The surface covered by the nanobody (VHH) binder lay across several strands and adjoining loops of a DUF5348 domain-containing protein from Pseudomonadaceae, and mixed aromatic and aliphatic side chains with charged ones. All structures and outcomes described here were computed, and none was measured in an experiment.

The target sequence was: MLKPGVRYLLIDLDESIPGYLLDNIYYEDGHRCGELKDGTFYYNMIDGITGEPKYPDGRAGHLDGMEIIRVGDGLRFRLEPEDA

The starting nanobody was: QVQLVESGGGLVQPGGSLRLSCAASGFTLRNYAMSWVRQAPGEGFEWVSSISKIGLTEDGDSAKGRFTTSRDDAKNTLYLQMSNLQPEDTGVYYCATAKRTGMTVTYESWGQGTQVTVSS

The two are predicted to dock like this:
């Protein structure tokens, strides 16, 4: 269960940190890029030529314990609370 | 020096396949969303595909069902697997780092491009 107000780092298999979850909103580079809603992880893609926002175009994964499981291949990202 | 180098282009017959590579040096590819863009003779740039930092892809209309974008961040390399190529796929293919700037996407670094020619 993700605690309110706590940043959870999204950690890839190579220990890189593409982004973080805060209050069920997913951020990359200071921008809102998705959300976690009812255990489903959504990722907002932007059209690469027009720059127009795409609405959530479907599920990008789901939460399983403290991991996000990517749609398609099931790659697991760990969630760890950020400490100072 | 920050650099992107595309390779793998060439001459193929209709229905053929090619795998393009985009090797990055001077920076770490995993920190960027990446895109493939192409330009046909006498035309503007056309977005082919993008891949996010978490490996999710979005394809342009012309690429759907035929092209697969992937990244191997350990090798600092972006790939475009193209299948069932047709003459309208002819053009120069570029890879680029993509950056979200508010409501828009900008391409900060570009490669020199690799030529793909599909001809009977």
């Amino acid at each position: 269960m993700l605690k309110p107000g706590v940043r959870y780092l999204l950690i890839d298999l190579d220990e890189s940190i593409p982004g973080y979850l805060l209050d069920n909103i997913y951020y990359e580079d200071g921008h809102r890029c998705g959300e976690l809603k009812d255990g489903t992880f959504y990722y907002n893609m932007i059209d690469g030529i027009t720059g127009e926002p795409k609405y959530p175009d479907g599920r990008a994964g789901h939460l399983d314990g403290m991991e996000i499981i990517r749609v398609g291949d099931g790659l697991r990202f760990r969630l760890e609370p950020e400490d100072a | 020096q920050v650099q992107l180098v595309e390779s793998g282009g060439g001459l193929v017959q209709p229905g053929g396949s090619l795998r393009l590579s985009c090797a990055a040096s001077g920076f770490t590819l995993r920190n960027y969303a990446m895109s493939w863009v192409r330009q046909a003779p006498g035309e503007g740039f056309e977005w082919v595909s993008s891949i996010s930092k978490i490996g999710l892809t979005e394809d342009g209309d012309s690429a759907k069902g035929r092209f697969t974008t992937s990244r191997d961040d350990a090798k600092n390399t972006l790939y475009l697997q193209m299948s069932n190529l047709q003459p309208e796929d002819t053009g120069v293919y570029y890879c680029a780092t993509a950056k979200r700037t508010g409501m828009t996407v900008t391409y900060e670094s570009w490669g020199q491009g690799t030529q793909v020619t599909v001809s009977s």

Residues were numbered sequentially along each chain, without an antibody numbering scheme. Every swap was made in the binder and judged against the baseline, the best design up to that point.

K53H, in CDR2, was predicted to be deleterious. The binder's Lys53 had lain against target Pro18 and Glu28, hydrogen-bonded to the Pro18 backbone and formed a salt bridge with Asp29. The histidine variant could not be placed reliably, perhaps because a shorter, largely neutral side chain served this acidic site poorly.

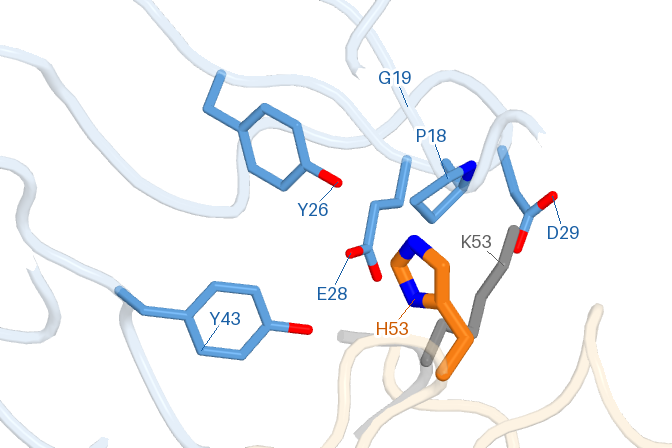
K53H is laid onto the earlier pose near target Pro18, Glu28 and Asp29, with the old side chain gray, the new one orange and target residues blue. These views use one predicted model apiece and draw its polar contacts as dashes; the discussion ignores those that don't recur across predictions.

K53T also came out behind in the prediction. Its binding mode was likewise uncertain, and since threonine lacks lysine's reach and charge, the same inference applied.

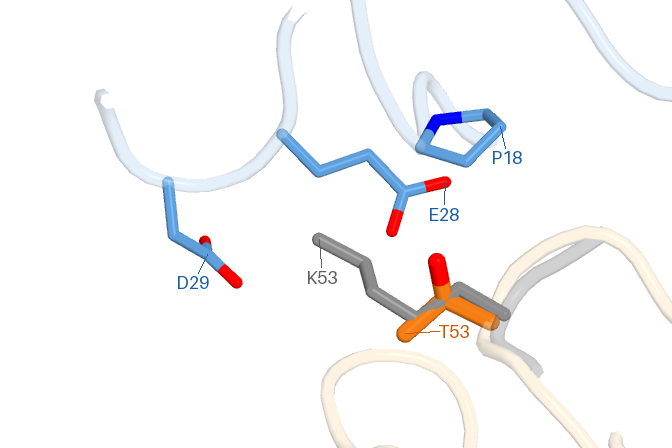
K53T is overlaid on the earlier pose beside target Pro18, Glu28 and Asp29.

E58L, also in CDR2, gave a better predicted binder and became the baseline. Leucine kept the glutamate's packing against target Met45 and Lys54 but gave up its salt bridge with Lys54. Nonpolar contact may have compensated in this particular setting.

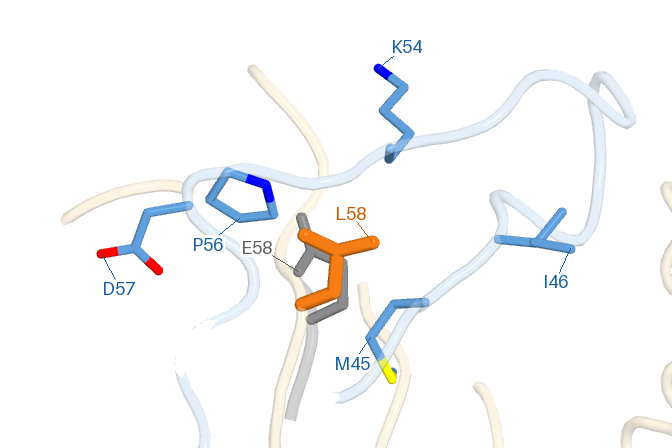
E58L is shown with target Met45 and Lys54.

The CDR3 pair R100M/V105F fell far behind in the prediction. The binder's Arg100 had packed against target His31, Cys33 and Ile46 and made hydrogen bonds to His31 and the backbone of Arg32 and Asn44, while its Val105 had touched Ile46. No dependable pose emerged, and the effects of the two swaps could not be separated.

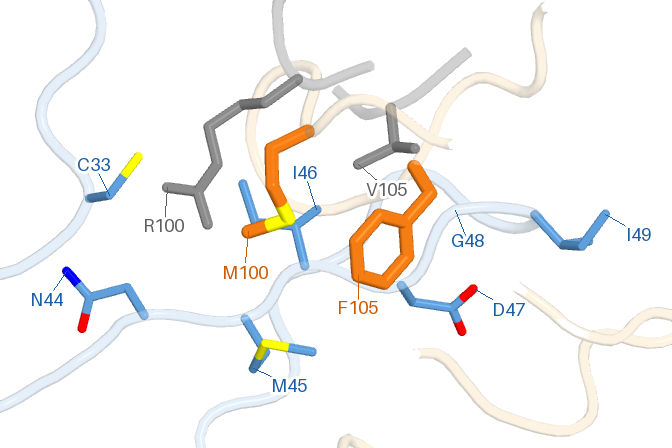
R100M/V105F is placed on the earlier pose near target Cys33, Asn44 and Ile46.

A33W/D59Y, spanning CDR1 and CDR2, was predicted to be beneficial and was carried forward. Neither original residue had made steady contact. The new Trp33 laid its broad ring against target Tyr43 and Ile46, whereas the new Tyr59 only grazed target Tyr55. Elsewhere, binder Asn31 gained a hydrogen bond to target Ser16, and binder Asp61 a salt bridge with target Lys54, although binder Arg71 came close to the like charge of target Arg70. Binder Arg30 stopped packing on target Asp14 and Ser16, and binder Ser52 on Met45. Covering hydrophobic surface plausibly helped, but neither swap could be credited alone.

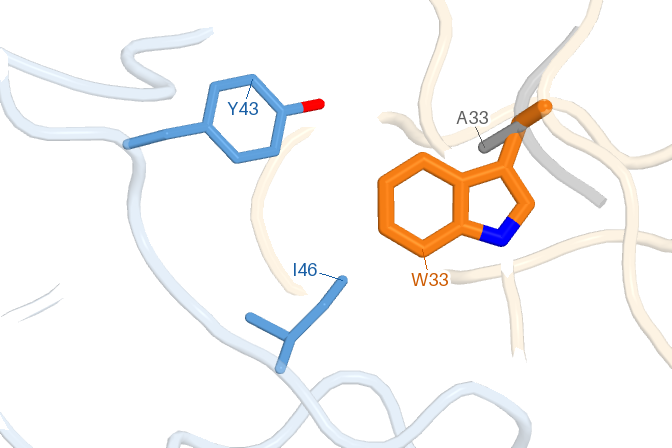
A33W is shown against target Tyr43 and Ile46.

L58E, which restored the original glutamate, came out far ahead in the prediction and became the baseline. Both side chains packed on target Met45, and the earlier salt bridge did not return. Binder Trp33 gained contact with Met45 and binder Tyr107 with Gly48, while binder Met103 lost contact with target Glu52. The contacts at position 58 did not explain the reversal, which suggested that the preference there depended on the swaps made in between.

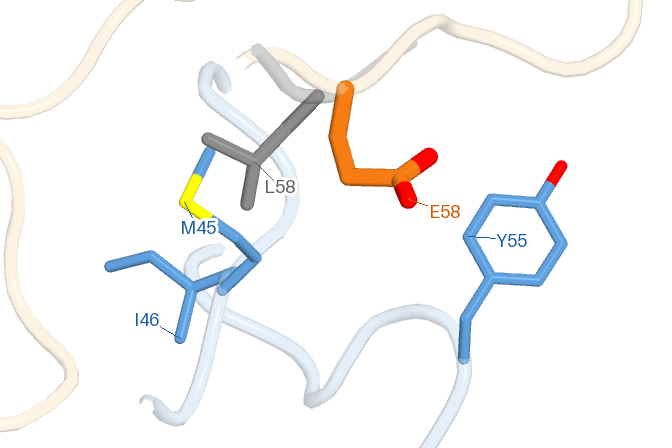
L58E is shown near target Met45, Ile46 and Tyr55.

S52N, in CDR2, was a poorer predicted binder. Asparagine still touched target Tyr43, but other binder residues lost contacts: Trp33 its packing on target Met45, Asn31 its hydrogen bond to Asp14, and Lys53 its hydrogen bond to the Pro18 backbone. The larger side chain may have displaced its neighbours.

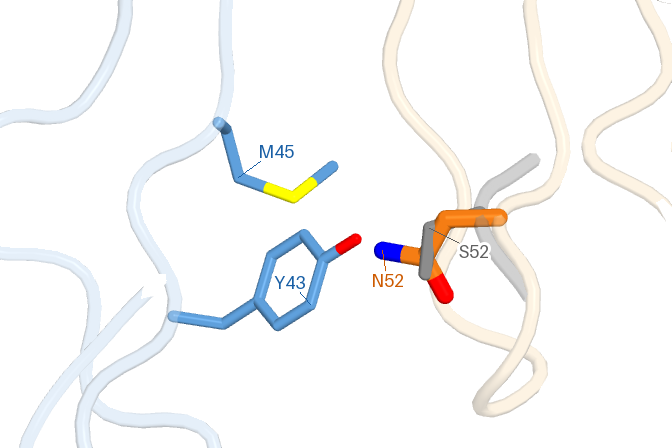
S52N is shown beside target Tyr43 and Met45.

E58F was predicted to be strongly deleterious. The ring kept the contact with target Met45 and added Tyr43, yet binder Asn31 lost its hydrogen bond to target Asp14. As with leucine, a nonpolar residue here appeared to suit the Trp33/Tyr59 background less well than glutamate.

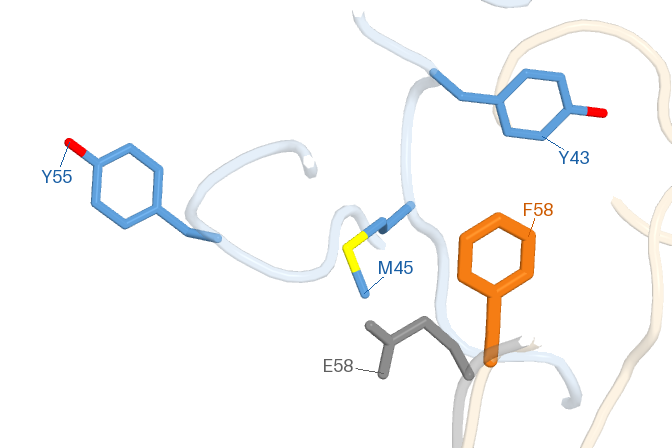
E58F is shown among target Tyr43, Met45 and Tyr55.

R30G/G55E, in CDR1 and CDR2, came out far behind in the prediction. The binder's Arg30 had formed a salt bridge with target Asp12, and its Gly55 had only brushed target Arg70. The model found no convincing pose. Losing the charge pair or crowding the CDR2 turn could each have been responsible.

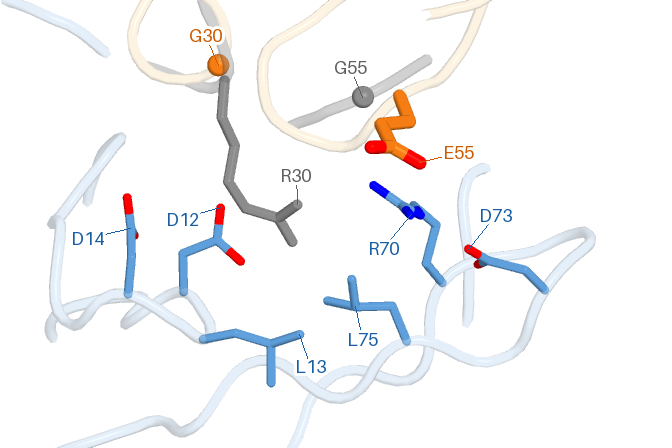
R30G/G55E is laid onto the earlier pose near target Asp12, Asp14 and Arg70.

W33D/S52F gave a much poorer predicted binder. The binder's Trp33 had covered target Tyr43, Met45 and Ile46, with its Ser52 also against Tyr43. The variant's position on the target was unresolved. A carboxylate facing a hydrophobic patch and a bulky ring in place of serine were both plausible causes.

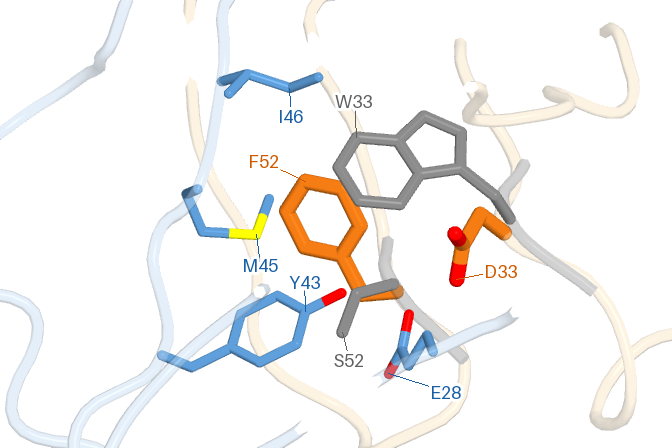
W33D/S52F is overlaid on the earlier pose by target Tyr43, Met45 and Ile46.

V105P, in CDR3, was predicted to be deleterious. Proline kept the contact with target Ile46 and added Gly48 and Gly51, and the backbone of binder Arg100 gained a hydrogen bond to target His31. Binder Met103, however, left target Pro53. Proline's restricted backbone may have reshaped the loop at a cost that the added contacts did not repay.

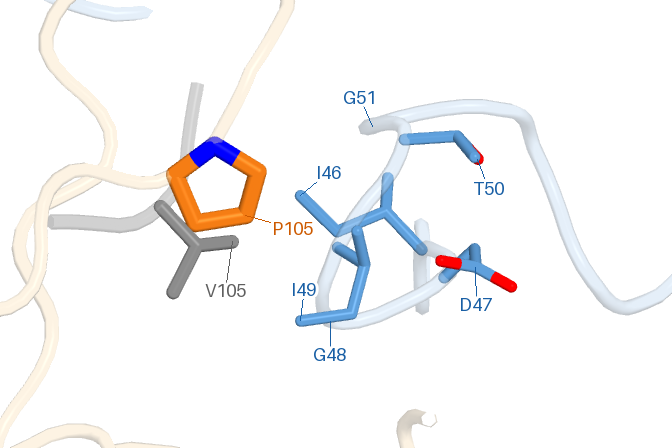
V105P is shown with target Ile46, Gly48 and Gly51.

With S52G, the design dropped far behind in the prediction. Glycine made no steady contact where serine had touched target Tyr43. Although binder Gly102 gained a backbone hydrogen bond to target His31, binder Asn31 and Lys53 lost the same hydrogen bonds as in S52N. Serine thus seemed the right size to support the surrounding contacts.

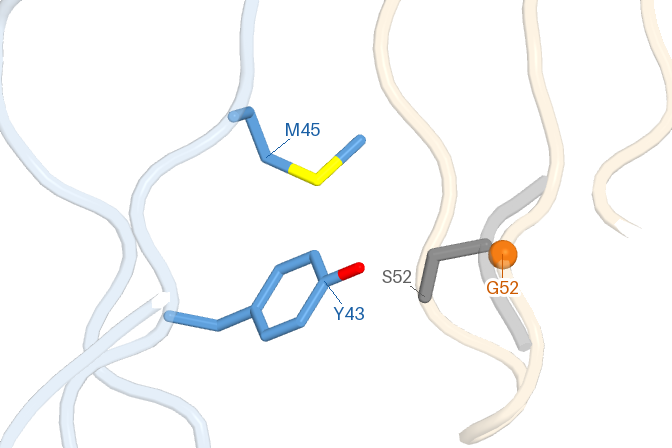
S52G is shown beside target Tyr43 and Met45.

R100M on its own was predicted to be strongly deleterious. In this baseline, arginine had packed on target Cys33 and Ile46 and hydrogen-bonded to Tyr43 and the Asn44 backbone. Methionine kept only the Ile46 contact, while binder Trp33 lost target Tyr43 and binder Asn31 its bond to Asp14. The site apparently needed hydrogen-bond donors at the end of a long side chain.

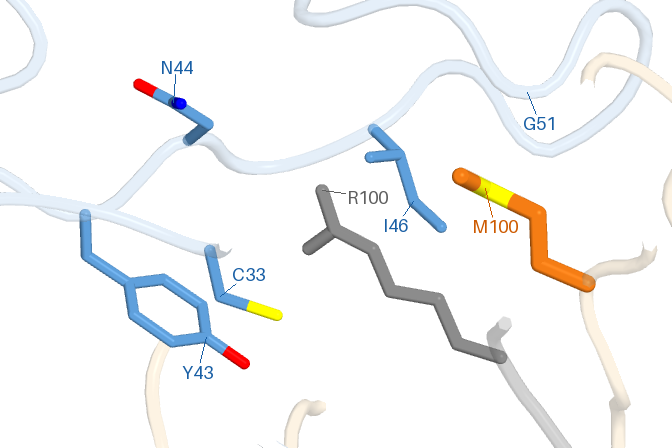
R100M is shown among target Cys33, Tyr43, Asn44 and Ile46.

I54V, in CDR2, was a far poorer predicted binder. Valine retained the packing on target Pro18, Tyr43 and Phe77 and the backbone hydrogen bond to Arg70, but no longer reached Phe41. So large a penalty for one carbon suggested an aromatic pocket that had to be filled closely.

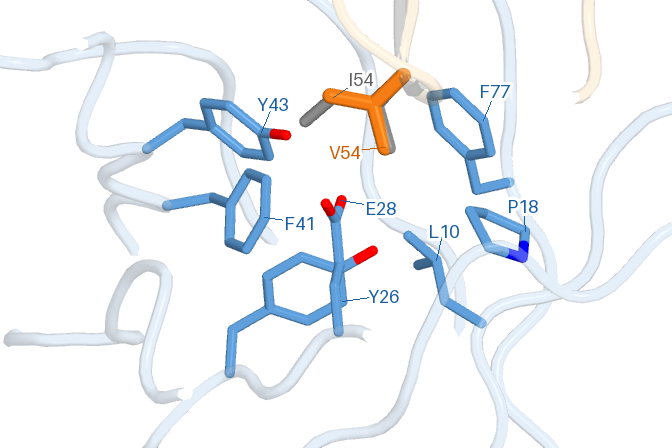
I54V is shown with target Pro18, Phe41, Tyr43 and Phe77.

The prediction placed R30F far behind the baseline. Phenylalanine exchanged the salt bridge with target Asp12 for packing on Asp14, and binder Asn31 lost its hydrogen bond to that same Asp14. This acidic loop probably favored a positive partner over a nonpolar ring.

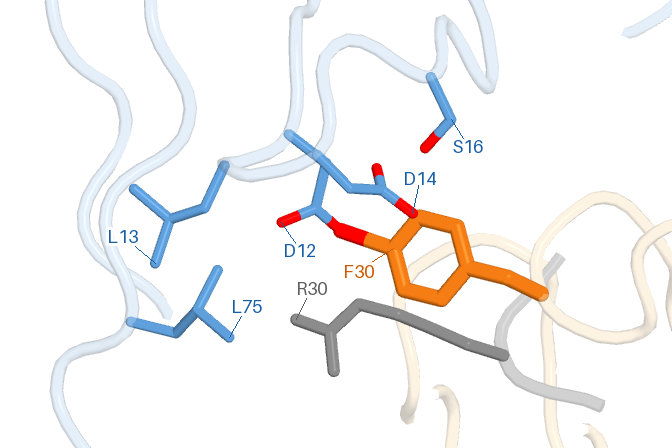
R30F is shown near target Asp12, Asp14 and Ser16.

L56Y/R100V, in CDR2 and CDR3, was predicted to be strongly deleterious. The binder's Leu56 had rested on target Tyr43, Ala60 and Arg70, and the variant yielded no trustworthy pose. Valine, like methionine, could not supply arginine's side-chain hydrogen bonds, so the loss at position 100 may have sufficed, leaving the effect of L56Y unknown.

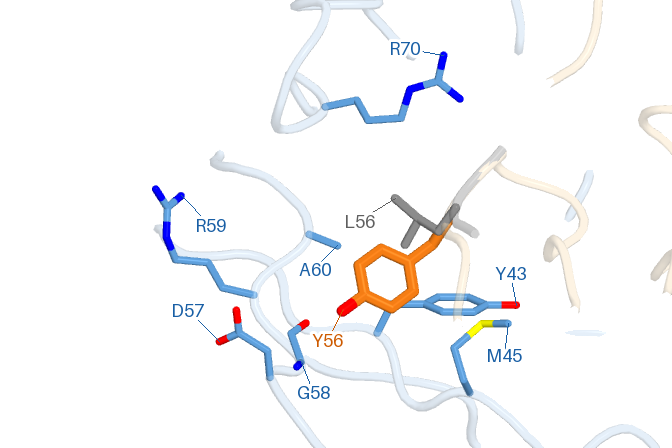
L56Y is shown near target Tyr43, Ala60 and Arg70.

I54R came out far behind in the prediction. The model could not settle the variant on the target. A long, charged side chain was presumably ill suited to the pocket of target Pro18, Phe41, Tyr43 and Phe77 that isoleucine had filled, especially with target Arg70 nearby.

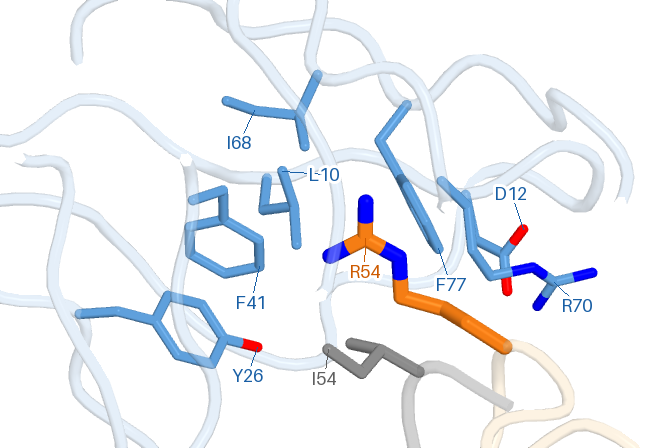
I54R is laid onto the earlier pose near target Phe41, Arg70 and Phe77.

V105T gave a much poorer predicted binder. Valine had packed on target Ile46, and the threonine variant had no well-defined pose. Because the two residues are almost the same shape, the likely cause was a hydroxyl introduced at a nonpolar contact.

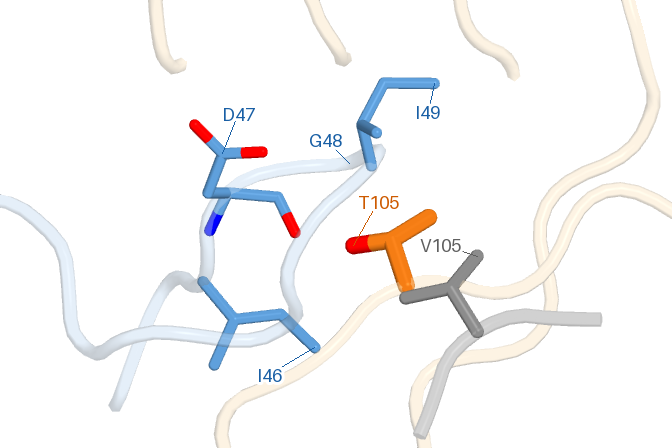
V105T is overlaid on the earlier pose beside target Ile46 and Gly48.

W33Y was predicted to be deleterious. Tyrosine kept the contact with target Met45 but lost Tyr43 and Ile46, suggesting that tryptophan's larger ring system was needed to span the patch.

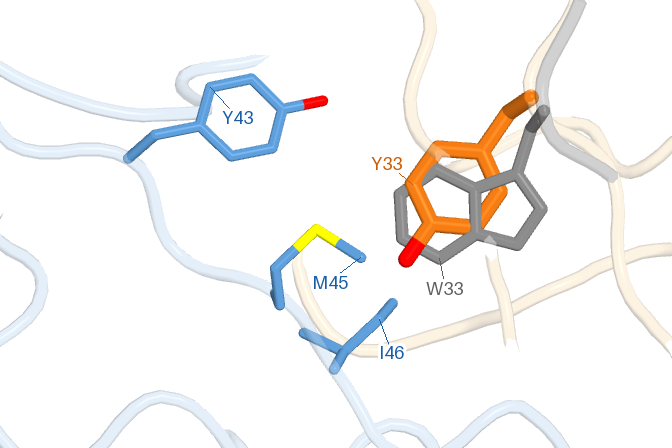
W33Y is shown with target Tyr43, Met45 and Ile46.

The best design overall was therefore the baseline reached with L58E, which differed from the start only by A33W/D59Y. It was a far better predicted binder than the starting nanobody, and its interface was modelled with confidence.

Its sequence was: QVQLVESGGGLVQPGGSLRLSCAASGFTLRNYWMSWVRQAPGEGFEWVSSISKIGLTEYGDSAKGRFTTSRDDAKNTLYLQMSNLQPEDTGVYYCATAKRTGMTVTYESWGQGTQVTVSS

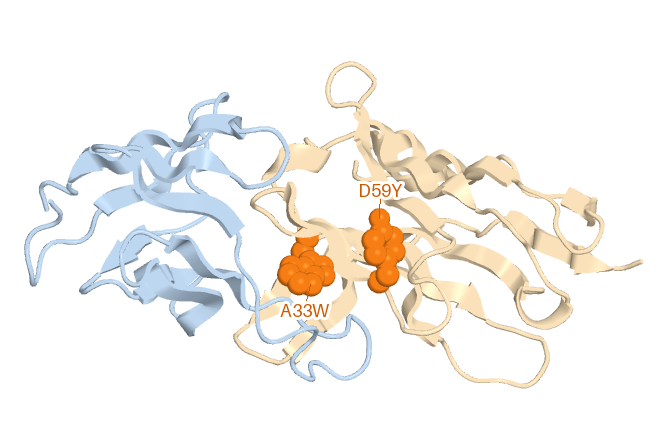
The whole final complex is shown with the target pale blue, the binder pale orange and the side chains that differ from the start as orange spheres.

Taken together, the predictions favored closely fitted hydrophobic side chains around target Tyr43 and Ile46: tryptophan at binder position 33 across Tyr43, Met45 and Ile46, isoleucine at 54 in the aromatic pocket, and valine at 105 against Ile46. They also favored long, basic side chains, with Arg100 hydrogen-bonding to target Tyr43 and Asn44, and Arg30 and Lys53 pairing with target Asp12 and Asp29. A small serine was preferred at 52, and glutamate at 58 once Trp33 and Tyr59 were present. The binder's Trp47, Leu56 and Tyr107 also lined the interface but were never tested singly. The changes to avoid, by these predictions, were removing the basic residues, shrinking the hydrophobic ones or making them polar, resizing Ser52, and placing a phenylalanine at 58 or a proline at 105, where added contact came with a poorer outcome.